Engineer: An arginine on a loop of the target, a bacterial DUF5666 domain-containing protein, meets the nanobody's CDR1, CDR3 and framework at once.

The target sequence is: MRRALAIASALILPSAAFAHHSAIRFDLTIRDNRVSGIVKEWEPANPHTKIVLEITDEKGTRDVEFEGHSRNNYYRGGWRDGMVKVGDKITLIAAPTRDGSDGGYALGVITADGTRF

The starting nanobody is: QVQLVESGGGLVQAGGSLRLSCAASGFTGIILVRYWYRQAPGKEREWVAAIDTDTGITRYADSVKGRFTISRDNAKNTVYLQMNSLKPEDTAVYYCNVLSLDVLGELEEYWGQGTQVTVSA

Here is the predicted structure of the unmutated complex.
Amino acid sequence: MRRALAIASALILPSAAFAHHSAIRFDLTIRDNRVSGIVKEWEPANPHTKIVLEITDEKGTRDVEFEGHSRNNYYRGGWRDGMVKVGDKITLIAAPTRDGSDGGYALGVITADGTRF
Amino acid sequence: QVQLVESGGGLVQAGGSLRLSCAASGFTGIILVRYWYRQAPGKEREWVAAIDTDTGITRYADSVKGRFTISRDNAKNTVYLQMNSLKPEDTAVYYCNVLSLDVLGELEEYWGQGTQVTVSA
């Protein structure tokens, strides 16, 4: 019980601050931006999933980190372990950064076989 | 309990207008962005419009720019889609979608059940 109370207090405060920072960083009004790449990292977690794609575009080939929905949110959307693996080519429905830098927030994921979550 | 209730769908002749509404209730967190999507038979669901609940900034898909207007009434917790100059290609089920920030600081998505819009030639 003591650890649960301390964890709850810490999680509430840092989680709220982190979520507000993410809402400031990303233009969540943009839903038609698609970013494709090869999965380098897929780390489903709460409150946010870490996604790293190798992207090739006019700026060259590079690794780009995205934030994603929580593990629980993706699971509710149909994601299951094994659907995304390192080396897969996937497409993100990604809210871009407001300042135009690399990255984004993955509001949705399309797997190589067309499954969406 | 979270609810999103769409209304205002119906049958209309090409060139006509409809106004869709989506009333939100039961949210314990902060609604950040409200969206409209649509899905035509045999097609994937597509994004139509968005409005930032705080700033009022709007965005539209290219296929509807100049014809559709998203707006909000924060006092009624309701978002609207004014659809003008309707075309048969606008025939679809229209869905309300909300992105909210819950009390734990996680982004959550909610969907309405949809309302049918049918545009006859």

Numbering runs sequentially along each chain, with no antibody scheme. How do the two fit together?

Analyst: Every structure and outcome here is a prediction, not an experimental result. That arginine, target R31, hydrogen-bonds to binder Y35, Y37 and N97 and forms a salt bridge with E109. Nearby, binder V33 rests on target L28 and T29, and binder R59 pairs with target D27. CDR3 also reaches target P47, N73, R76 and Y105.

Engineer: True or false: E108N in CDR3 boosts predicted affinity.

Analyst: True, it goes up, and this mutant becomes the incumbent. A salt bridge with target R76 gives way to a hydrogen bond with helical N73. Elsewhere, binder D52 gains a salt bridge with target R98, G105 a backbone hydrogen bond to target H48, and E106 contact with target S70. The shorter, neutral amide may let the nanobody settle better.

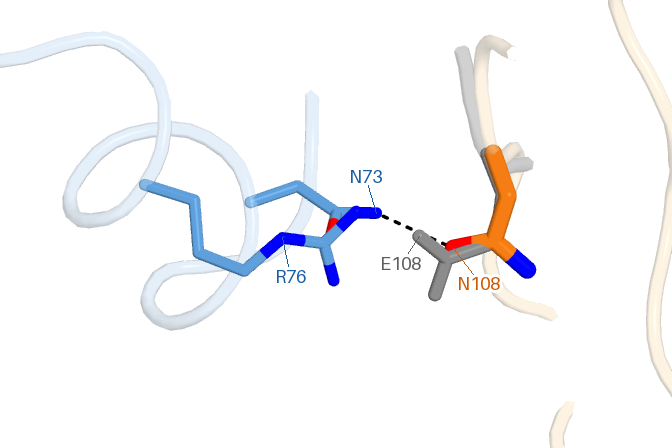
E108N beside target N73 and R76, with the old side chain gray, the new one orange and target residues blue. These views use one predicted model apiece and draw its polar contacts as dashes; the text counts only contacts that most of the models share.

Engineer: Is I51S with L107V likely to hurt the interaction?

Analyst: No, it is predicted to help, and both edits carry forward. Position 51 in CDR2 only grazes target T29 either way. In CDR3, V107 keeps leucine's backbone bond to target N73 and contact with Y105, and adds H69. Binder L32 replaces L99 against target L28, while binder W47 leaves target R31 and D32. The compact valine may fit these strands better, but neither edit is tested alone.

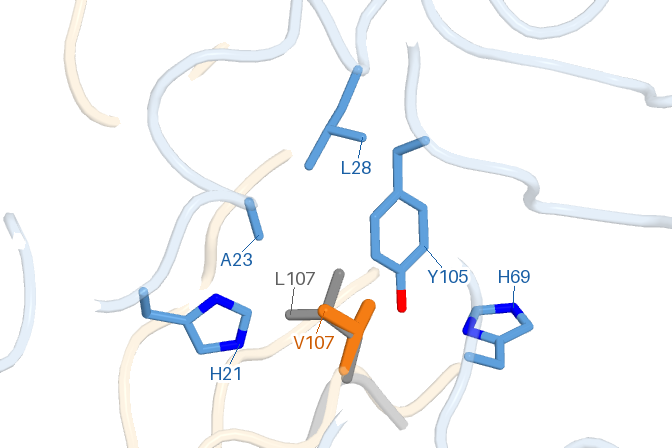
L107V among target L28, H69 and Y105.

Engineer: Is binding lost with S51N and E106D?

Analyst: Yes, predicted binding declines. Position 51 still only brushes target T29. In CDR3, D106 keeps the contact with target P47 and the hydrogen bond to S70, but no longer lies against that serine. Aspartate may be too short, though the edits' effects cannot be separated.

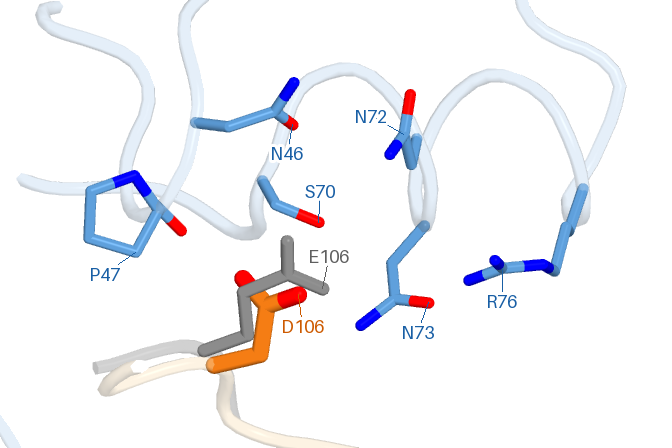
E106D near target P47 and S70.

Engineer: Does N108P give the target a stronger partner than the incumbent?

Analyst: No, a far weaker one is predicted. Proline has no side-chain amide to hydrogen-bond with target N73 and hardly reaches it. Its ring may also constrain CDR3 awkwardly.

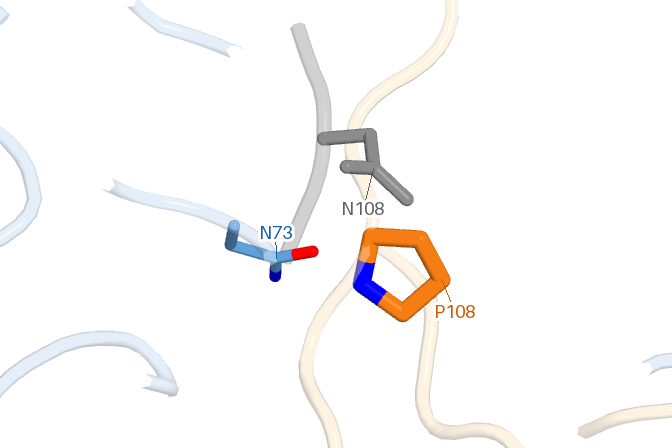
N108P beside target N73.

Engineer: How does the Y35R mutant, in CDR1, stack up against the incumbent?

Analyst: Far behind it on computed binding. Arginine keeps the hydrogen bond to the backbone of target L28 but loses the ring's packing against L28 and R31. It also puts a positive charge beside target R31, which probably repels it. Binder E106 loses its hydrogen bond to target S70 too.

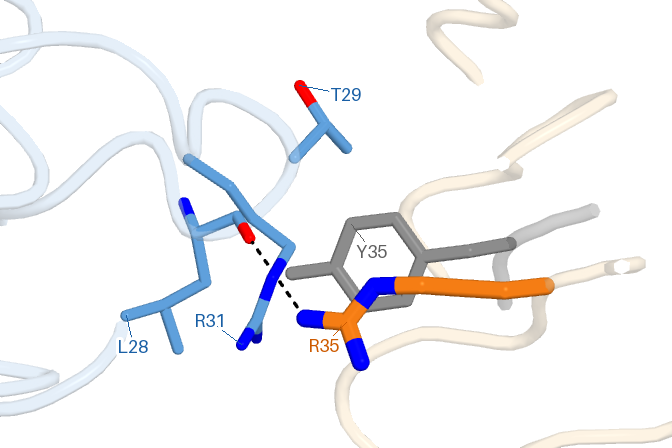
Y35R with target L28, T29 and R31.

Engineer: I'm deciding whether to order D52Y. Does it bind better or worse than the incumbent?

Analyst: Worse; predicted binding drops sharply. This CDR2 tyrosine hydrogen-bonds to the backbone of target L28 and lies against T29 and R98, but the salt bridge with R98 is gone. The new contacts apparently cannot replace the charge pair.

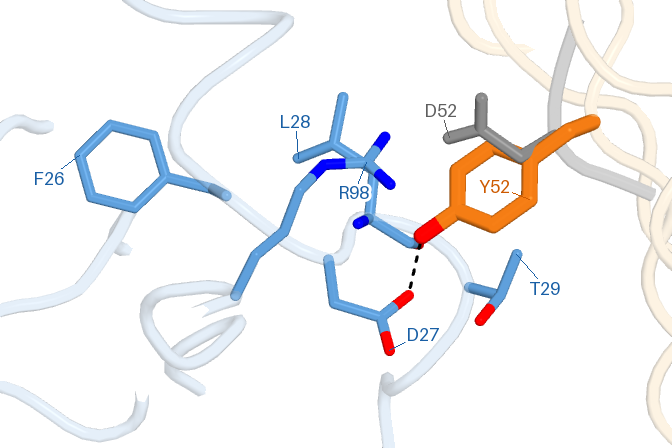
D52Y near target L28, T29 and R98.

Engineer: True or false: T55V with L101Y raises affinity.

Analyst: False; modelled affinity falls a long way. Position 55 in CDR2 skims target R98 before and after. In CDR3, L101 has no consistent contact, whereas tyrosine reaches target A19, and the nanobody shifts on the target. The ring may favor a poorer placement, but the lost threonine hydroxyl could matter too.

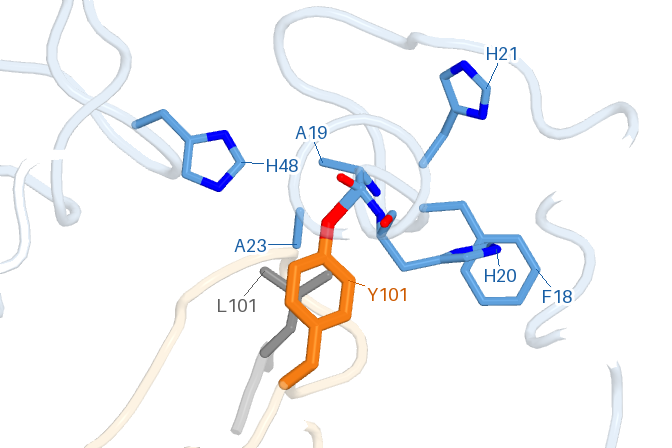
L101Y near target A19, H20 and H21.

Engineer: Are V33Y and D52S together likely to hurt?

Analyst: Yes, they are expected to hurt badly. Y33 in CDR1 covers target L28 and T29 as valine does, but S52 gives up the salt bridge with target R98. The pose moves. Framework Y37 and W47 gain packing on target R31, while binder L32, G105 and V107 lose their holds on target L28, H48 and Y105, respectively. Added bulk, lost charge or both could be responsible.

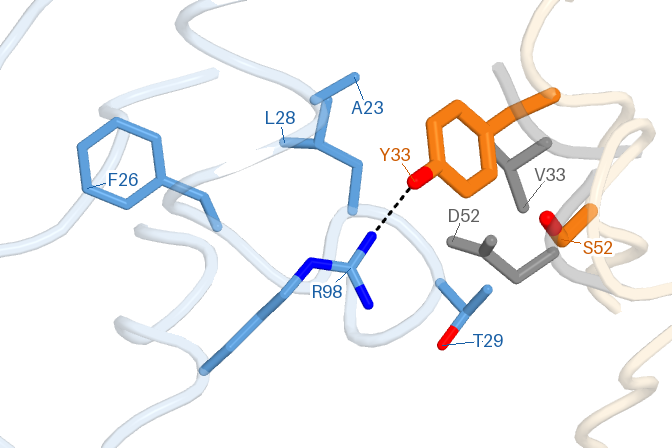
V33Y and D52S with target L28, T29 and R98.

Engineer: Is binding lost with the binder edits I30R and V107M?

Analyst: Yes, computed binding declines. Position 30 in CDR1 goes from no stable contact to brushing target H20. M107 retains target N73 and Y105 but trades H69 for S22, A23 and L28, while binder L32 comes off L28. The longer chain may compete with CDR1 for space, although the arginine could contribute.

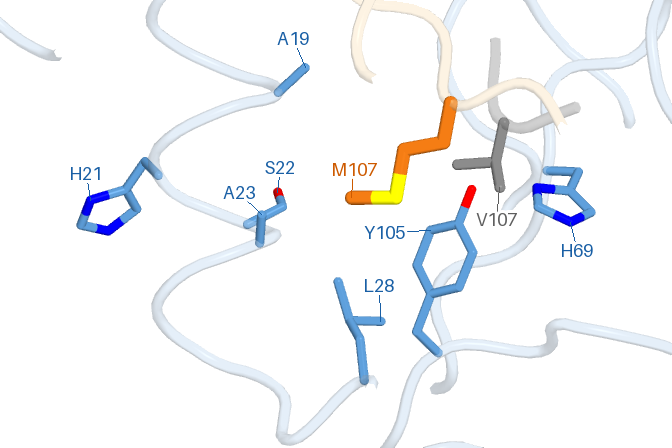
V107M among target S22, A23, L28, H69 and Y105.

Engineer: Do L32I and R59K make a stronger partner?

Analyst: No, a much weaker one in the predictions. In CDR1, I32 scarcely reaches target L28, where leucine sits firmly. In CDR2, K59 preserves the salt bridge to target D27 and hydrogen bond to T29 but loses target I30. Binder N108 gains a bond to target R76, while V107 leaves target H69. Shape seems to matter even when charge and hydrophobicity are conserved, though either edit could dominate.

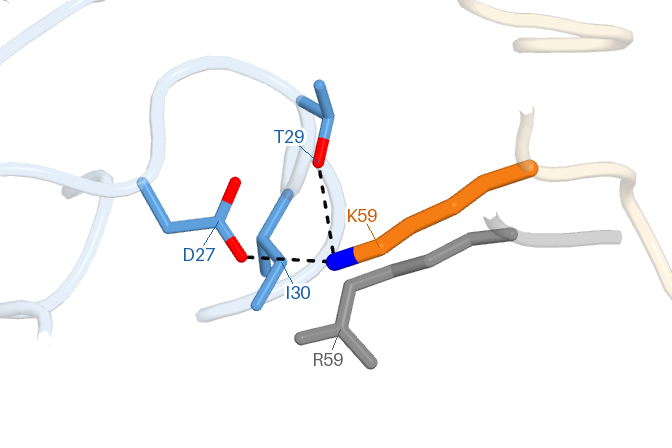
R59K beside target D27, T29 and I30.

Engineer: How does N108E compare with the incumbent?

Analyst: Behind it on predicted binding. Restoring glutamate restores the salt bridge with target R76 at the cost of the hydrogen bond to N73. Asparagine is therefore favored with either leucine or valine at binder position 107, perhaps because its reach suits N73.

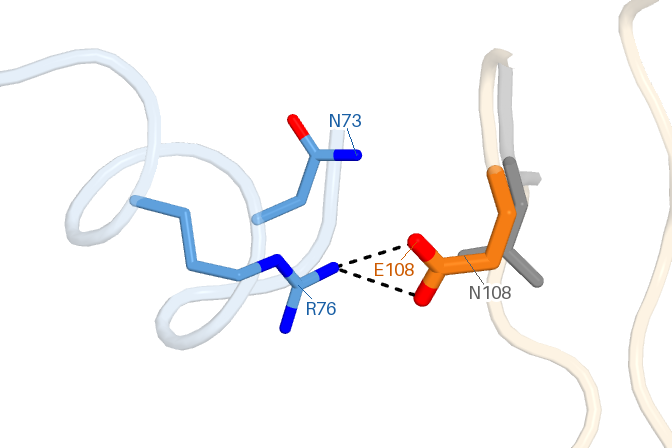
N108E beside target N73 and R76.

Engineer: If I order R59L with V107Y, should I expect better or worse binding?

Analyst: Worse; expected binding drops steeply. L59 can neither pair with target D27 nor hydrogen-bond to T29. Y107 keeps valine's contacts and adds target A23, L28 and H48, but binder N108 loses its bond to target N73. The polar losses plausibly outweigh the broader packing.

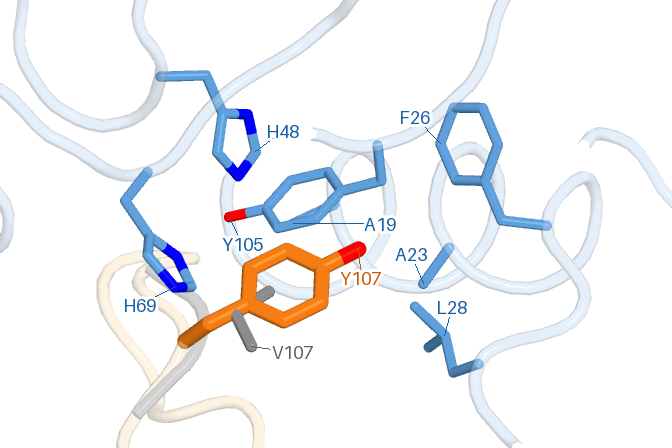
V107Y among target A23, L28, H48, H69 and Y105.

Engineer: True or false: G105F in CDR3 improves affinity.

Analyst: False; predicted affinity goes far down. Phenylalanine touches target S15, and the backbone hydrogen bond to target H48 disappears. Glycine may permit a loop shape that a bulky residue disfavors.

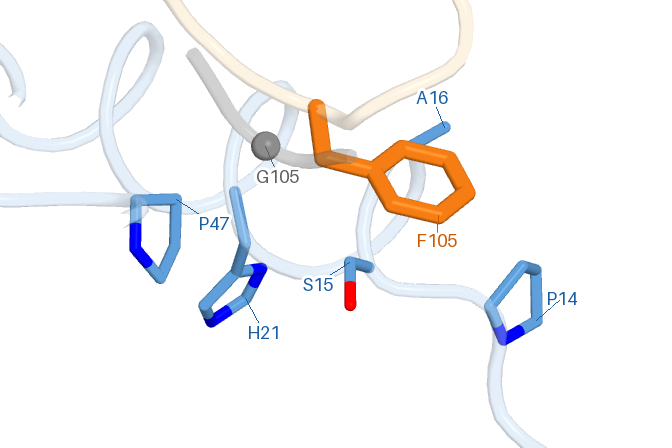
G105F near target S15, H21 and P47.

Engineer: Is A50P with V107F likely to harm the interaction?

Analyst: Yes, the modelled interaction weakens. P50 in CDR2 rests on target T29 as alanine does. F107 holds target N73 and Y105 but exchanges H69 for A23 and L28, much like methionine. The ring may be oversized, or proline may strain the binder's backbone.

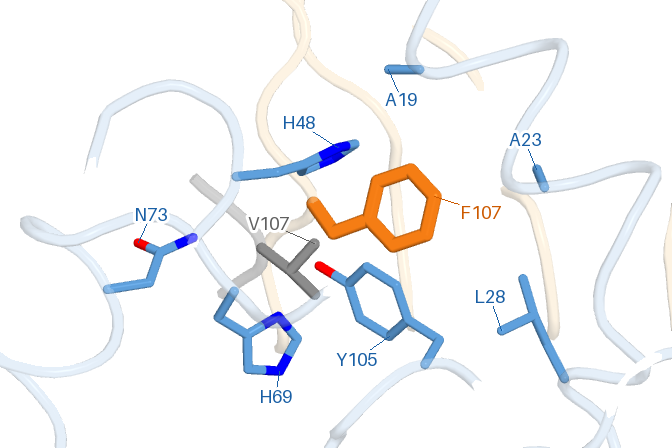
V107F among target A23, L28, H69 and Y105.

Engineer: Is binding lost with L32M and Y35W?

Analyst: Yes, predicted binding declines greatly. M32 still lies on target L28. W35 stays against target R31, but its packing and its hydrogen bond to the target backbone move from L28 to T29. Binder L99 picks up target L107. The larger ring may match this loop poorly, though methionine's share is unknown.

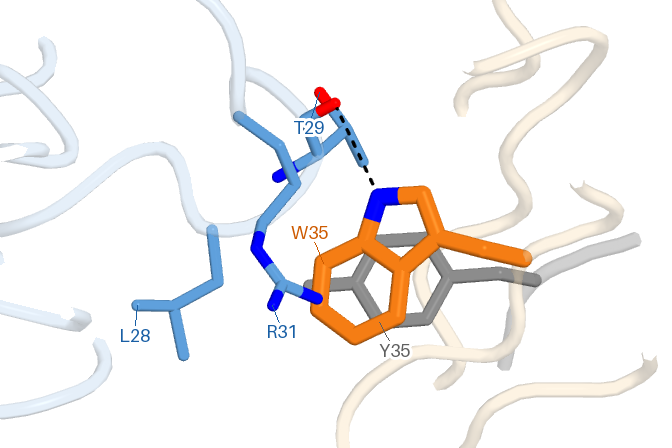
Y35W with target L28, T29 and R31.

Engineer: Does I57E in CDR2 give the target a stronger partner?

Analyst: No, a far weaker one is predicted, and the mutant cannot be placed reliably on the target. Isoleucine only grazes target T29, so the contacts do not explain the drop.

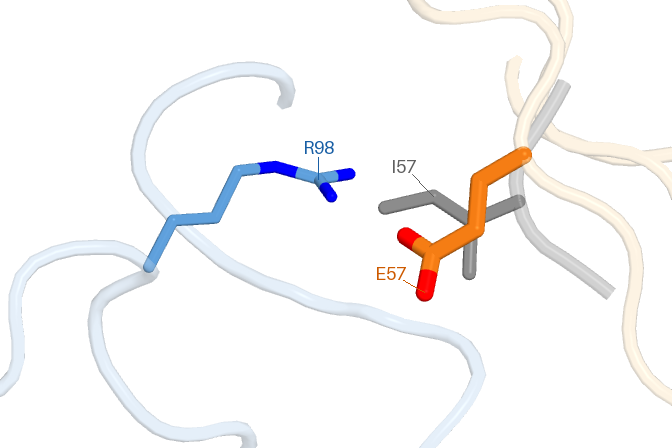
I57E with target R98.

Engineer: How does G105I stack up against the incumbent?

Analyst: Far behind on modelled binding. Isoleucine keeps the backbone bond to target H48 and settles on P47, while binder E106 leaves P47 and bonds to target N73. Losing the H48 bond thus cannot explain both this mutant and G105F. Glycine's small size or flexibility is the likelier common need.

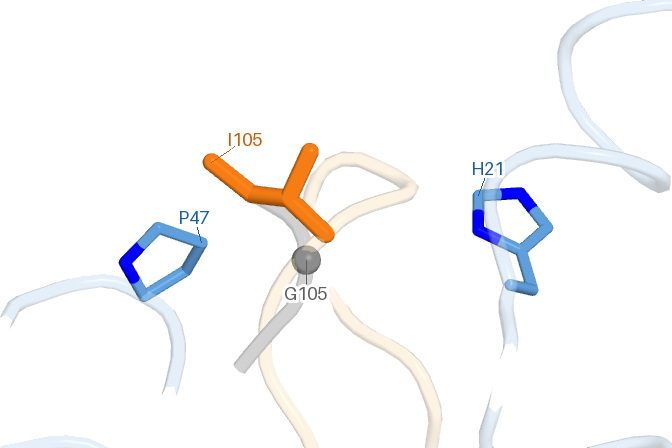
G105I near target H21 and P47.

Engineer: Which design comes out best overall?

Analyst: The one carrying I51S, L107V and E108N. It is predicted to bind far better than the start, with a confidently modelled interface.

Its sequence is: QVQLVESGGGLVQAGGSLRLSCAASGFTGIILVRYWYRQAPGKEREWVAASDTDTGITRYADSVKGRFTISRDNAKNTVYLQMNSLKPEDTAVYYCNVLSLDVLGEVNEYWGQGTQVTVSA

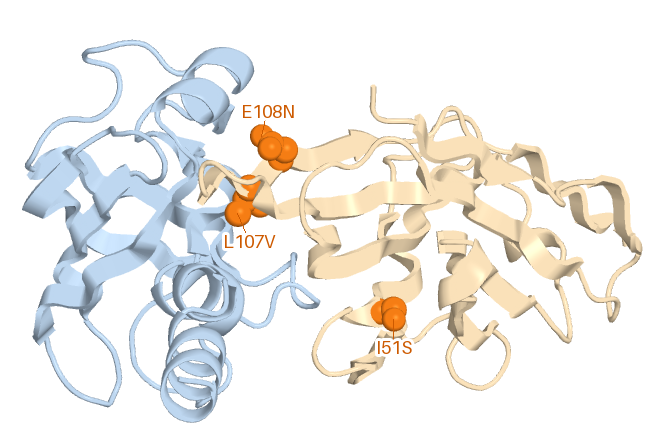
The whole final complex, with the target pale blue, the binder pale orange and side chains that differ from the start as orange spheres.

Engineer: What does this target want from a binder?

Analyst: The predictions favor a close fit around the target loop from D27 to R31. Binder L32, V33 and A50 supply modest hydrophobic side chains against target L28 and T29, and Y35 supplies a ring and a hydrogen bond to the loop's backbone. Charges are best complemented: binder R59 for target D27, D52 for target R98, and E109, helped by neutral N97, for target R31.

In CDR3, they favor glycine at 105 by target H48, glutamate at 106 against target P47 and S70, compact valine at 107 on target H69 and Y105, and asparagine at 108 for target N73.

They disfavor a positive charge facing target R31, bulk at binder position 105, tyrosine at 52, glutamate at 57, and proline or glutamate at 108. Large residues at 107, a shorter acid at 106 and replacements for R59 also fare poorly, though only paired edits show this. Added contact is generally a poor trade here when it displaces an existing fit.